Side-chain swaps in a nanobody against exosporium protein C

The target was exosporium protein C from Paenibacillus, or possibly one domain of it. Its site consisted of beta strands with aromatic and aliphatic side chains, bordered by loops of mostly small residues. Every structure and outcome here came from computation, and no binding was measured.

Target sequence: MPIYRPSNMQGGAGSSGIVLFNGNPPTIIMEWGHYITDSVSLLSIQGGALVGNSAVETIVVTFRILVDQSVVQEYSVRLAAGTYTSAFFGAEVLNADAGHRVCRITAQLTTGVSGDTAFISSRQVTSISGTGV

Starting nanobody sequence: QVQLVESGGGLVQAGGSLRLSCAASGSISSFLRMGWYRQAPGKQRELVAAILLNIFIYYADSVKGRFTLSRDNAKNTVYLQMNSLKPEDTAVYYCNVRSSGSYWGQGTQVTVSS

Folding the sequences together gives this model.
Amino acid sequence: MPIYRPSNMQGGAGSSGIVLFNGNPPTIIMEWGHYITDSVSLLSIQGGALVGNSAVETIVVTFRILVDQSVVQEYSVRLAAGTYTSAFFGAEVLNADAGHRVCRITAQLTTGVSGDTAFISSRQVTSISGTGV
Amino acid sequence: QVQLVESGGGLVQAGGSLRLSCAASGSISSFLRMGWYRQAPGKQRELVAAILLNIFIYYADSVKGRFTLSRDNAKNTVYLQMNSLKPEDTAVYYCNVRSSGSYWGQGTQVTVSS
């Protein structure tokens, strides 16, 4: 019978929110640990964040999911000026290494001009790994 | 065009409080961002606190729990209540509004003595 190990993280609105500035490198918006018990596993990561465009033009915010220091998934959200949305992100990692993994979600404002900002507020992520391959 | 007038700066002892005000002198129905930047001598300007899309209030980590941003929509005025002031808060504080363009106040000096 497989043994599933869940892990989670969440950040709230308000004081735990993050502003993304044009020209800055990717910002870590969530970081958590996940312990994997077997040498062959599936690691599933699923989450979401509120993302908003506080610039005067359409922007793109790029999310990346990292395990240890490797990007395992990337995708982008296009936002019209003055709008916000719930962005969803996830990854399935086959044959994740056993032991303690450090998982991260980064976000980056990848378009726009100097002075443009976007923000990340309410966010959460769950990761689960399974044994039994 | 939007003109911004800051007030409320000055000299204060460490541990003291100041309240900055920024009044907009034009009609502004909505802002994408309104808040405060600061610049200490020899340093780059940094965002201190801002209201984004009228739904999210950002504070820089260095001021969380000590500074409070608020506004009076009827007066198009934003306030920065600065409590537990430290010498490292010494800077020129600038009001900034982003709408169709980016508008800046003239700056108000805040000096915190030890």
């Amino acid at each position: 019978m497989p043994i599933y190990r869940p892990s989670n993280m969440q950040g709230g609105a308000g004081s735990s929110g993050i502003v993304l500035f044009n020209g800055n490198p990717p910002t870590i918006i969530m970081e958590w640990g996940h312990y994997i018990t077997d040498s062959v596993s599936l690691l599933s990561i699923q989450g979401g964040a509120l993302v908003g465009n506080s610039a005067v033009e359409t922007i793109v915010v790029t999310f990346r999911i990292l395990v240890d220091q490797s990007v395992v998934q990337e995708y982008s959200v296009r936002l019209a000026a003055g709008t916000y949305t719930s962005a969803f992100f996830g990854a399935e990692v086959l044959n994740a290494d056993a032991g303690h993994r450090v998982c991260r979600i980064t976000a980056q404002l990848t378009t726009g001009v100097s002075g443009d900002t976007a923000f990340i507020s309410s966010r959460q992520v769950t990761s689960i790994s399974g044994t039994g391959v | 065009q939007v003109q911004l007038v800051e007030s409320g700066g000055g000299l204060v002892q460490a541990g003291g409080s100041l309240r900055l005000s920024c009044a907009a002198s034009g009609s502004i129905s909505s802002f994408l961002r309104m808040g405060w930047y600061r610049q200490a001598p020899g340093k780059q300007r940094e965002l201190v606190a801002a209201i984004l899309l009228n739904i999210f209030i950002y504070y820089a980590d260095s001021v969380k729990g000590r500074f409070t941003l608020s506004r009076d929509n009827a007066k198009n005025t934003v306030y920065l209540q600065m409590n537990s002031l430290k010498p490292e808060d010494t800077a020129v504080y600038y009001c900034n509004v982003r709408s169709s363009g980016s508008y800046w106040g003239q700056g108000t000096q805040v000096t915190v003595s030890s």

Residues are numbered sequentially along each chain. In the starting model, the binder's CDR2 loop gathered Leu52, Leu53, Ile55 and Phe56 around target Phe119. Binder Arg33 in CDR1 supplied hydrogen bonds, and Arg98 in CDR3 a salt bridge.

The first trial combined Leu32Asp, Leu53Phe and Ser100Gly, and predicted binding was much weaker. Binder Leu32 in CDR1 had rested on target Ser54, Ala55 and Val56, and binder Leu53 on target Asn53, Gly82 and Phe119, while Ser100 in CDR3 only grazed the surface. The variant could not be placed reliably. A charge at a hydrophobic contact or a bulky ring could each have been responsible.

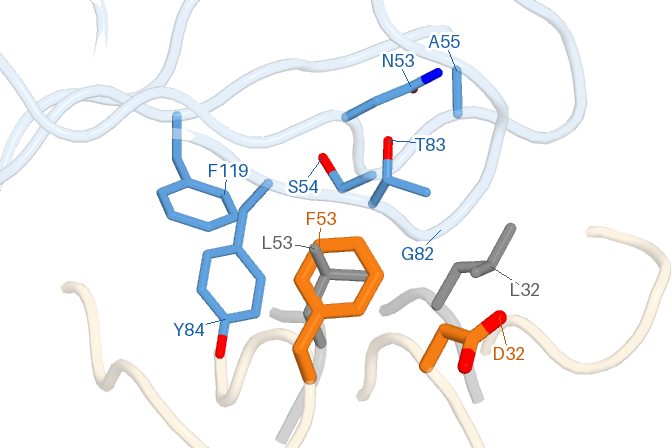
Leu53Phe and Leu32Asp, with old side chains in gray, new ones in orange and target residues, including Asn53, Ser54 and Phe119, in blue. These views use one predicted model apiece and draw its polar contacts as dashes; some don't hold up in repeat predictions, and the text doesn't count them.

Phe56Trp, in CDR2, came out about level with the starting design in the prediction. The larger ring kept target Phe119 and Ser121 but lost Gly17, while binder Leu53 picked up target Gly52. This pose apparently had room for tryptophan but gained nothing from it, and the swap was not kept.

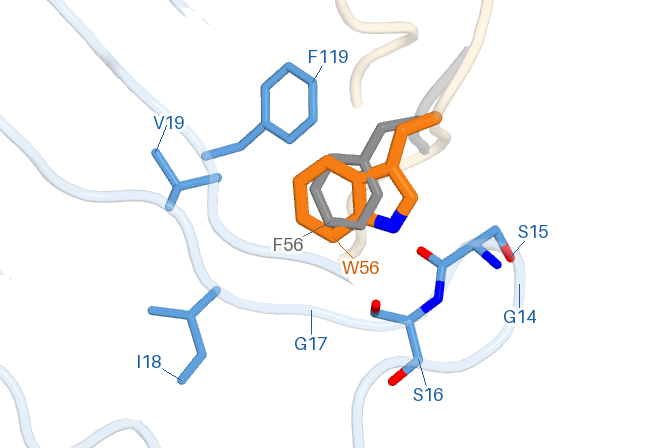
Phe56Trp near target Gly17, Val19 and Phe119.

Arg98Lys left predicted binding essentially unchanged and was also set aside. Lysine still lay against target Val56 but lacked arginine's salt bridge to target Asp116. That suggested the bridge contributed little, as is common for charge pairs exposed to water.

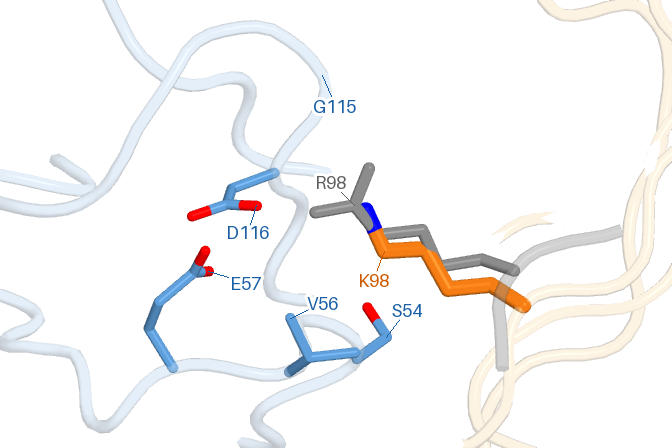
Arg98Lys beside target Val56 and Asp116.

Tyr58Leu, in CDR2, had a strongly negative predicted effect. The tyrosine had leaned on target Val19, and with leucine no dependable pose emerged. Being hydrophobic was apparently not enough here, perhaps because leucine lacks the ring's reach and flat face.

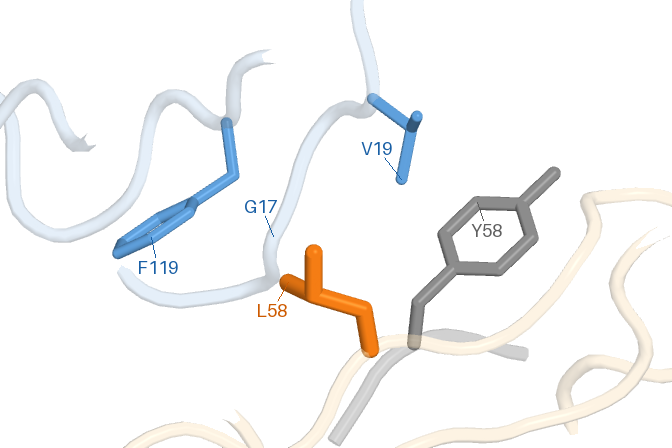
Tyr58Leu with target Gly17, Val19 and Phe119.

At the same position, Tyr58Arg came out far behind in the prediction. Arginine has ample reach, but it put a charge where the ring had met target Val19, and the binder's placement was again uncertain. Together, the two swaps suggested a preference for an aromatic side chain.

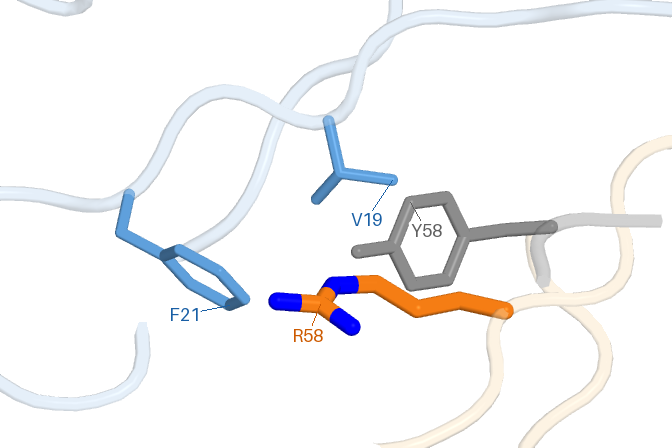
Tyr58Arg near target Val19 and Phe21.

With Leu53Arg, predicted binding was much weaker. Leucine had fitted against target Asn53, Gly82 and Phe119, whereas the arginine variant had no trustworthy pose. Stripping water from a charged group is costly, and this patch probably offered no partner to repay that cost.

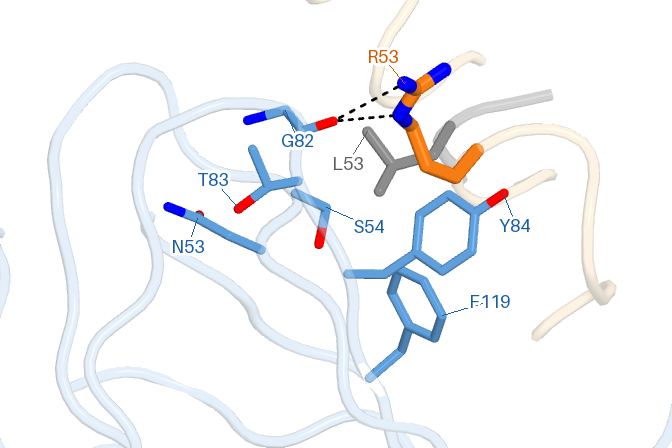
Leu53Arg among target Asn53, Gly82, Tyr84 and Phe119.

The next trial joined Leu53Pro with the CDR3 swaps Ser99Tyr and Ser100Asn, and it fell far behind in the prediction. Both serines had only brushed target Val56, while binder Leu53 had been well engaged. Proline shortens the side chain and constrains the backbone, which made it a plausible cause, but the swaps were not separated and left no reliable structure to inspect.

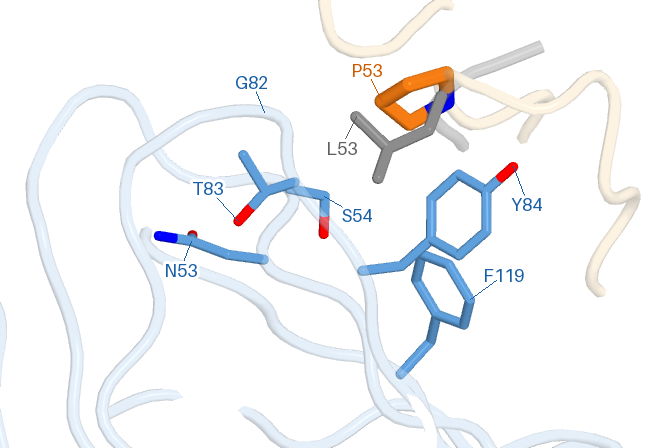
Leu53Pro laid onto the earlier design's pose, with target Asn53, Gly82 and Phe119.

Arg33Tyr, Leu53Ala and Phe56Ala together had a large negative predicted effect. Binder Arg33 had hydrogen-bonded to target Thr117 and the backbone of Gly115, and the two alanines removed much of the hydrocarbon that had covered target Phe119. No convincing complex formed in the model, and the loss could not be assigned to one swap. The starting nanobody remained the best design so far.

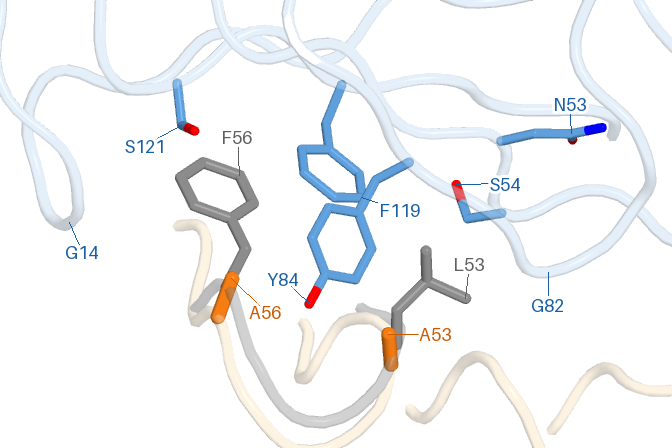
Phe56Ala and Leu53Ala laid onto the earlier design's pose, with target Tyr84, Phe119 and Ser121.

Leu52Phe, Ser99Leu and Ser100Arg came out ahead in the prediction. Binder Phe52 retained leucine's contacts with target Ser54 and Phe119 and also reached Val19, while the new CDR3 residues still only skimmed target Val56. Binder Leu32 lost target Ala55, and binder Arg98 lost its salt bridge. The larger ring was the likeliest source of the gain, though it was not tested alone. All three swaps were carried forward.

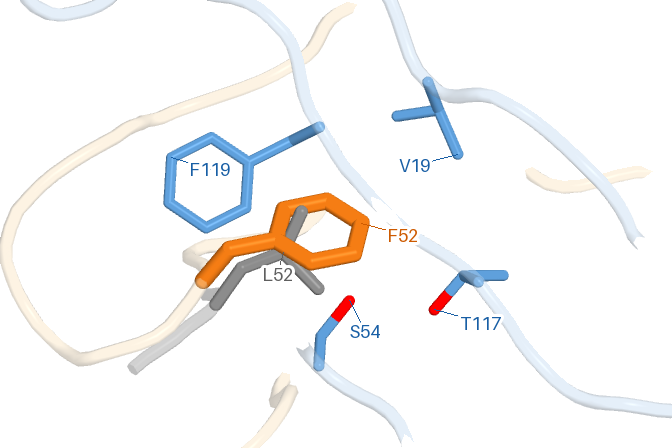
Leu52Phe with target Val19, Ser54, Thr117 and Phe119.

On that design, Arg33Tyr alone made predicted binding much stronger. The hydrogen bonds to target Gly115 and Thr117 gave way to a ring lying against target Ser54 and Phe119, and the binder shifted. Its Phe52 left target Val19 for Gly52, Asn53 and Gly82, and its Leu32 left target Ser54 and Val56. In this pose, binder Arg98 hydrogen-bonded to target Thr117 and the backbones of Ser54 and Gly115, so Arg33's former partners were still served.

The gain plausibly came from a closer fit of aromatic rings over the strands, where glycines leave room for a flat side chain. The same swap had fared badly alongside two alanines, which showed how a combination can hide a useful change. This variant became the best design so far.

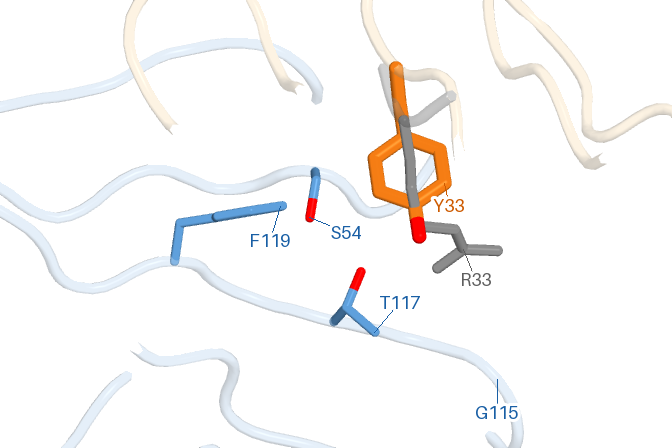
Arg33Tyr with target Ser54, Gly115, Thr117 and Phe119.

Tyr33Lys, Arg98Gln and Ser102His came out far behind that design in the prediction. They removed both the ring on target Phe119 and the arginine that bonded to the target loops, while binder Ser102 in CDR3 had hardly reached target Val56. The variant had no well-defined pose, so this trial alone could not apportion the loss.

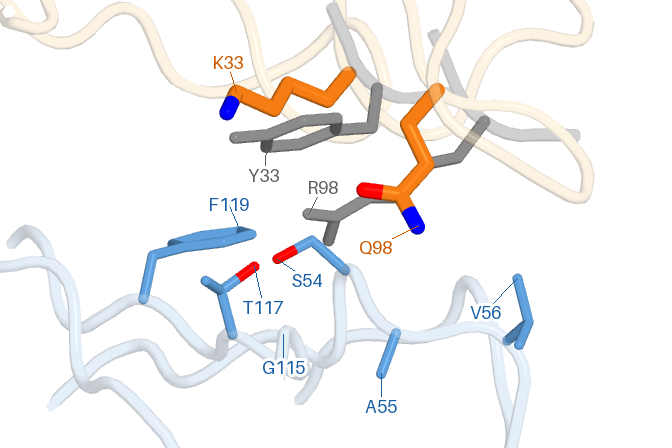
Arg98Gln and Tyr33Lys near target Ser54, Val56, Thr117 and Phe119.

Arg98Gln by itself had a strongly negative predicted effect. Glutamine touched target Ser54 and hydrogen-bonded to the backbone of Ala55, but it kept neither arginine's hydrogen bonds nor its contact with target Val56. The pose moved, and binder Tyr33 lost target Phe119. Arginine's length and multiple donors probably let it tie the loops together in a way glutamine could not. The earlier tolerance of lysine had been seen in a different pose.

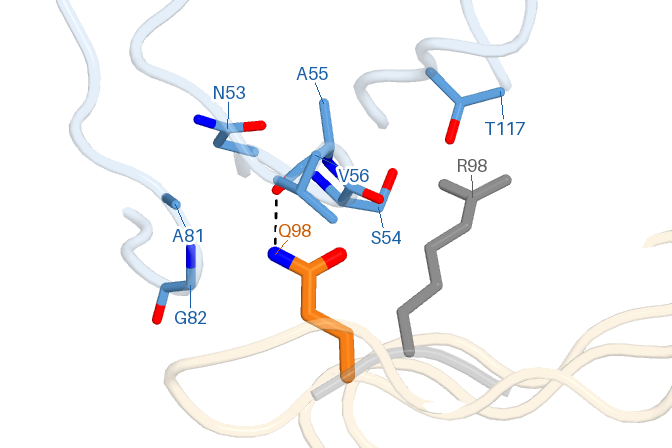
Arg98Gln beside target Ser54, Ala55, Val56 and Thr117.

With Leu32Ile, Ile55Asp and Phe56Trp, predicted binding was much weaker. Binder Ile32 stayed on target Gly82, but Asp55 lost isoleucine's contact with target Tyr84 and found no stable replacement. The binder shifted, and its Trp56 lay on target Gly17, Ile18, Val19 and Phe119, away from the Leu50 to Gly52 stretch that phenylalanine had covered. Either CDR2 swap could have driven the change.

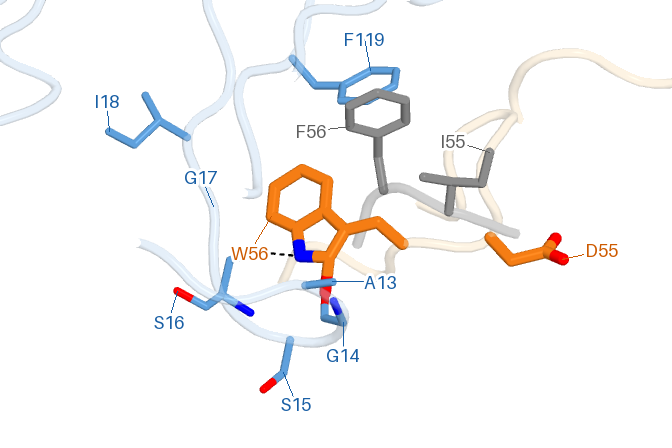
Phe56Trp and Ile55Asp with target Ser16, Gly17, Ile18 and Phe119.

Phe56Trp alone came out behind in the prediction, though less severely. Tryptophan kept target Leu50, Gly52, Tyr84, Phe119 and Ser121 and added a hydrogen bond to Ser121. However, it lost target Val51, and binder Tyr59 lost its backbone hydrogen bond to target Ser16. A ring tolerated in the starting pose seemed to fit this one less well, despite its new bond.

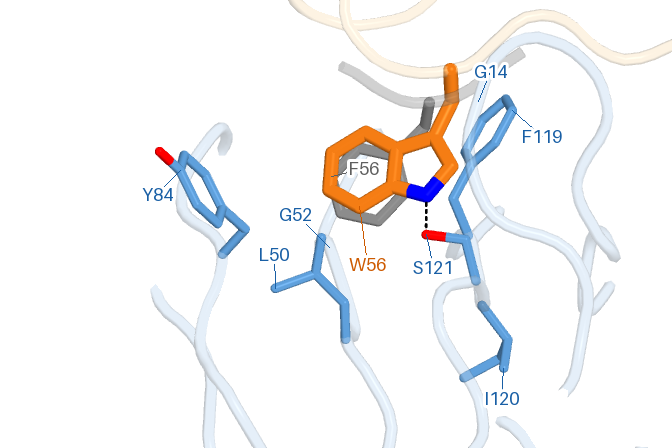
Phe56Trp among target Leu50, Gly52, Tyr84, Phe119 and Ser121.

Leu32Ile alone had a neutral predicted effect and was not adopted. Leucine had rested on target Gly82, which isoleucine scarcely reached. That contact therefore appeared to matter little.

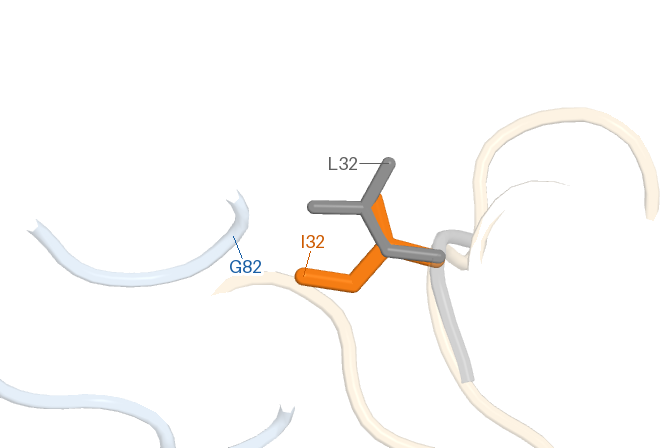
Leu32Ile next to target Gly82.

Tyr33Lys made predicted binding much weaker. Lysine gave up the ring's contacts with target Ser54 and Phe119 and only grazed Gly115 and Thr117. Binder Leu32 returned to target Ser54 and Val56, and binder Phe52 to target Val19, reversing moves seen with Arg33Tyr. This supported the inference that tyrosine held the newer pose where flexible, positively charged side chains did not.

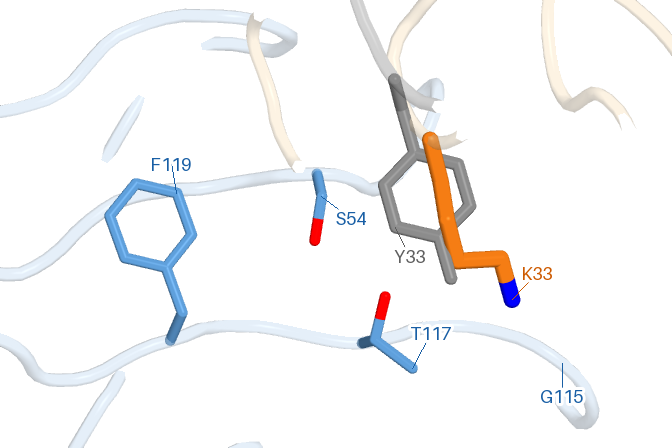
Tyr33Lys with target Ser54, Gly115, Thr117 and Phe119.

Leu32Ile, Tyr33Lys and Phe56Trp together fell far behind in the prediction. Two rings that had met target Phe119 were replaced at once, and the binder could not be positioned with confidence. The result agreed with the single swaps, of which Tyr33Lys had cost the most.

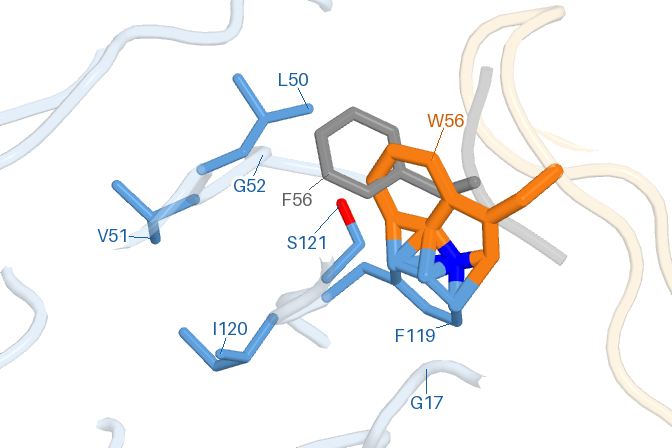
Phe56Trp near target Leu50, Val51, Gly52, Phe119 and Ser121.

For Ile55Asp alone, the predicted effect was strongly negative. Isoleucine had lain against target Tyr84, and with aspartate the model settled on no clear pose. A short, charged side chain is probably a poor partner for that ring, and this swap could have accounted for much of the loss in the earlier trial that included it.

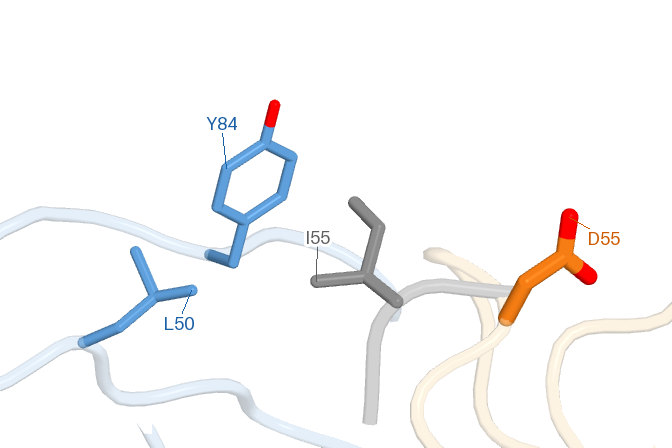
Ile55Asp laid onto the earlier design's pose, with target Leu50 and Tyr84.

The best design overall carried Arg33Tyr, Leu52Phe, Ser99Leu and Ser100Arg. It came out far ahead of the start in the prediction, with an interface modelled at moderate confidence.

Final nanobody sequence: QVQLVESGGGLVQAGGSLRLSCAASGSISSFLYMGWYRQAPGKQRELVAAIFLNIFIYYADSVKGRFTLSRDNAKNTVYLQMNSLKPEDTAVYYCNVRLRGSYWGQGTQVTVSS

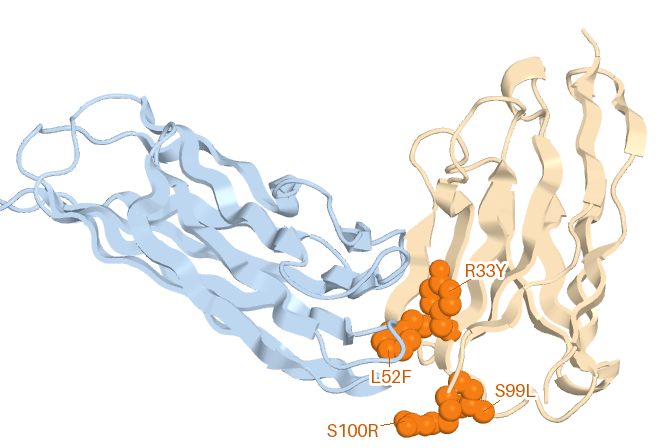
The whole final complex, with the target in pale blue, the binder in pale orange and side chains that differ from the start as orange spheres.

Overall, the predictions favored a binder that surrounded target Phe119 and the neighboring strands with aromatic rings. That meant tyrosine at binder positions 33 and 58, phenylalanine over tryptophan at 56, and probably phenylalanine at 52. They also favored aliphatic side chains at binder positions 53 and 55 against target Tyr84, and arginine at 98 to hydrogen-bond with target Ser54, Gly115 and Thr117. Binder position 32 tolerated a conservative swap, and 99 and 100 made little contact. The changes to avoid were a charge at 33, 53, 55 or 58, loss of the ring at 58, and glutamine in place of Arg98.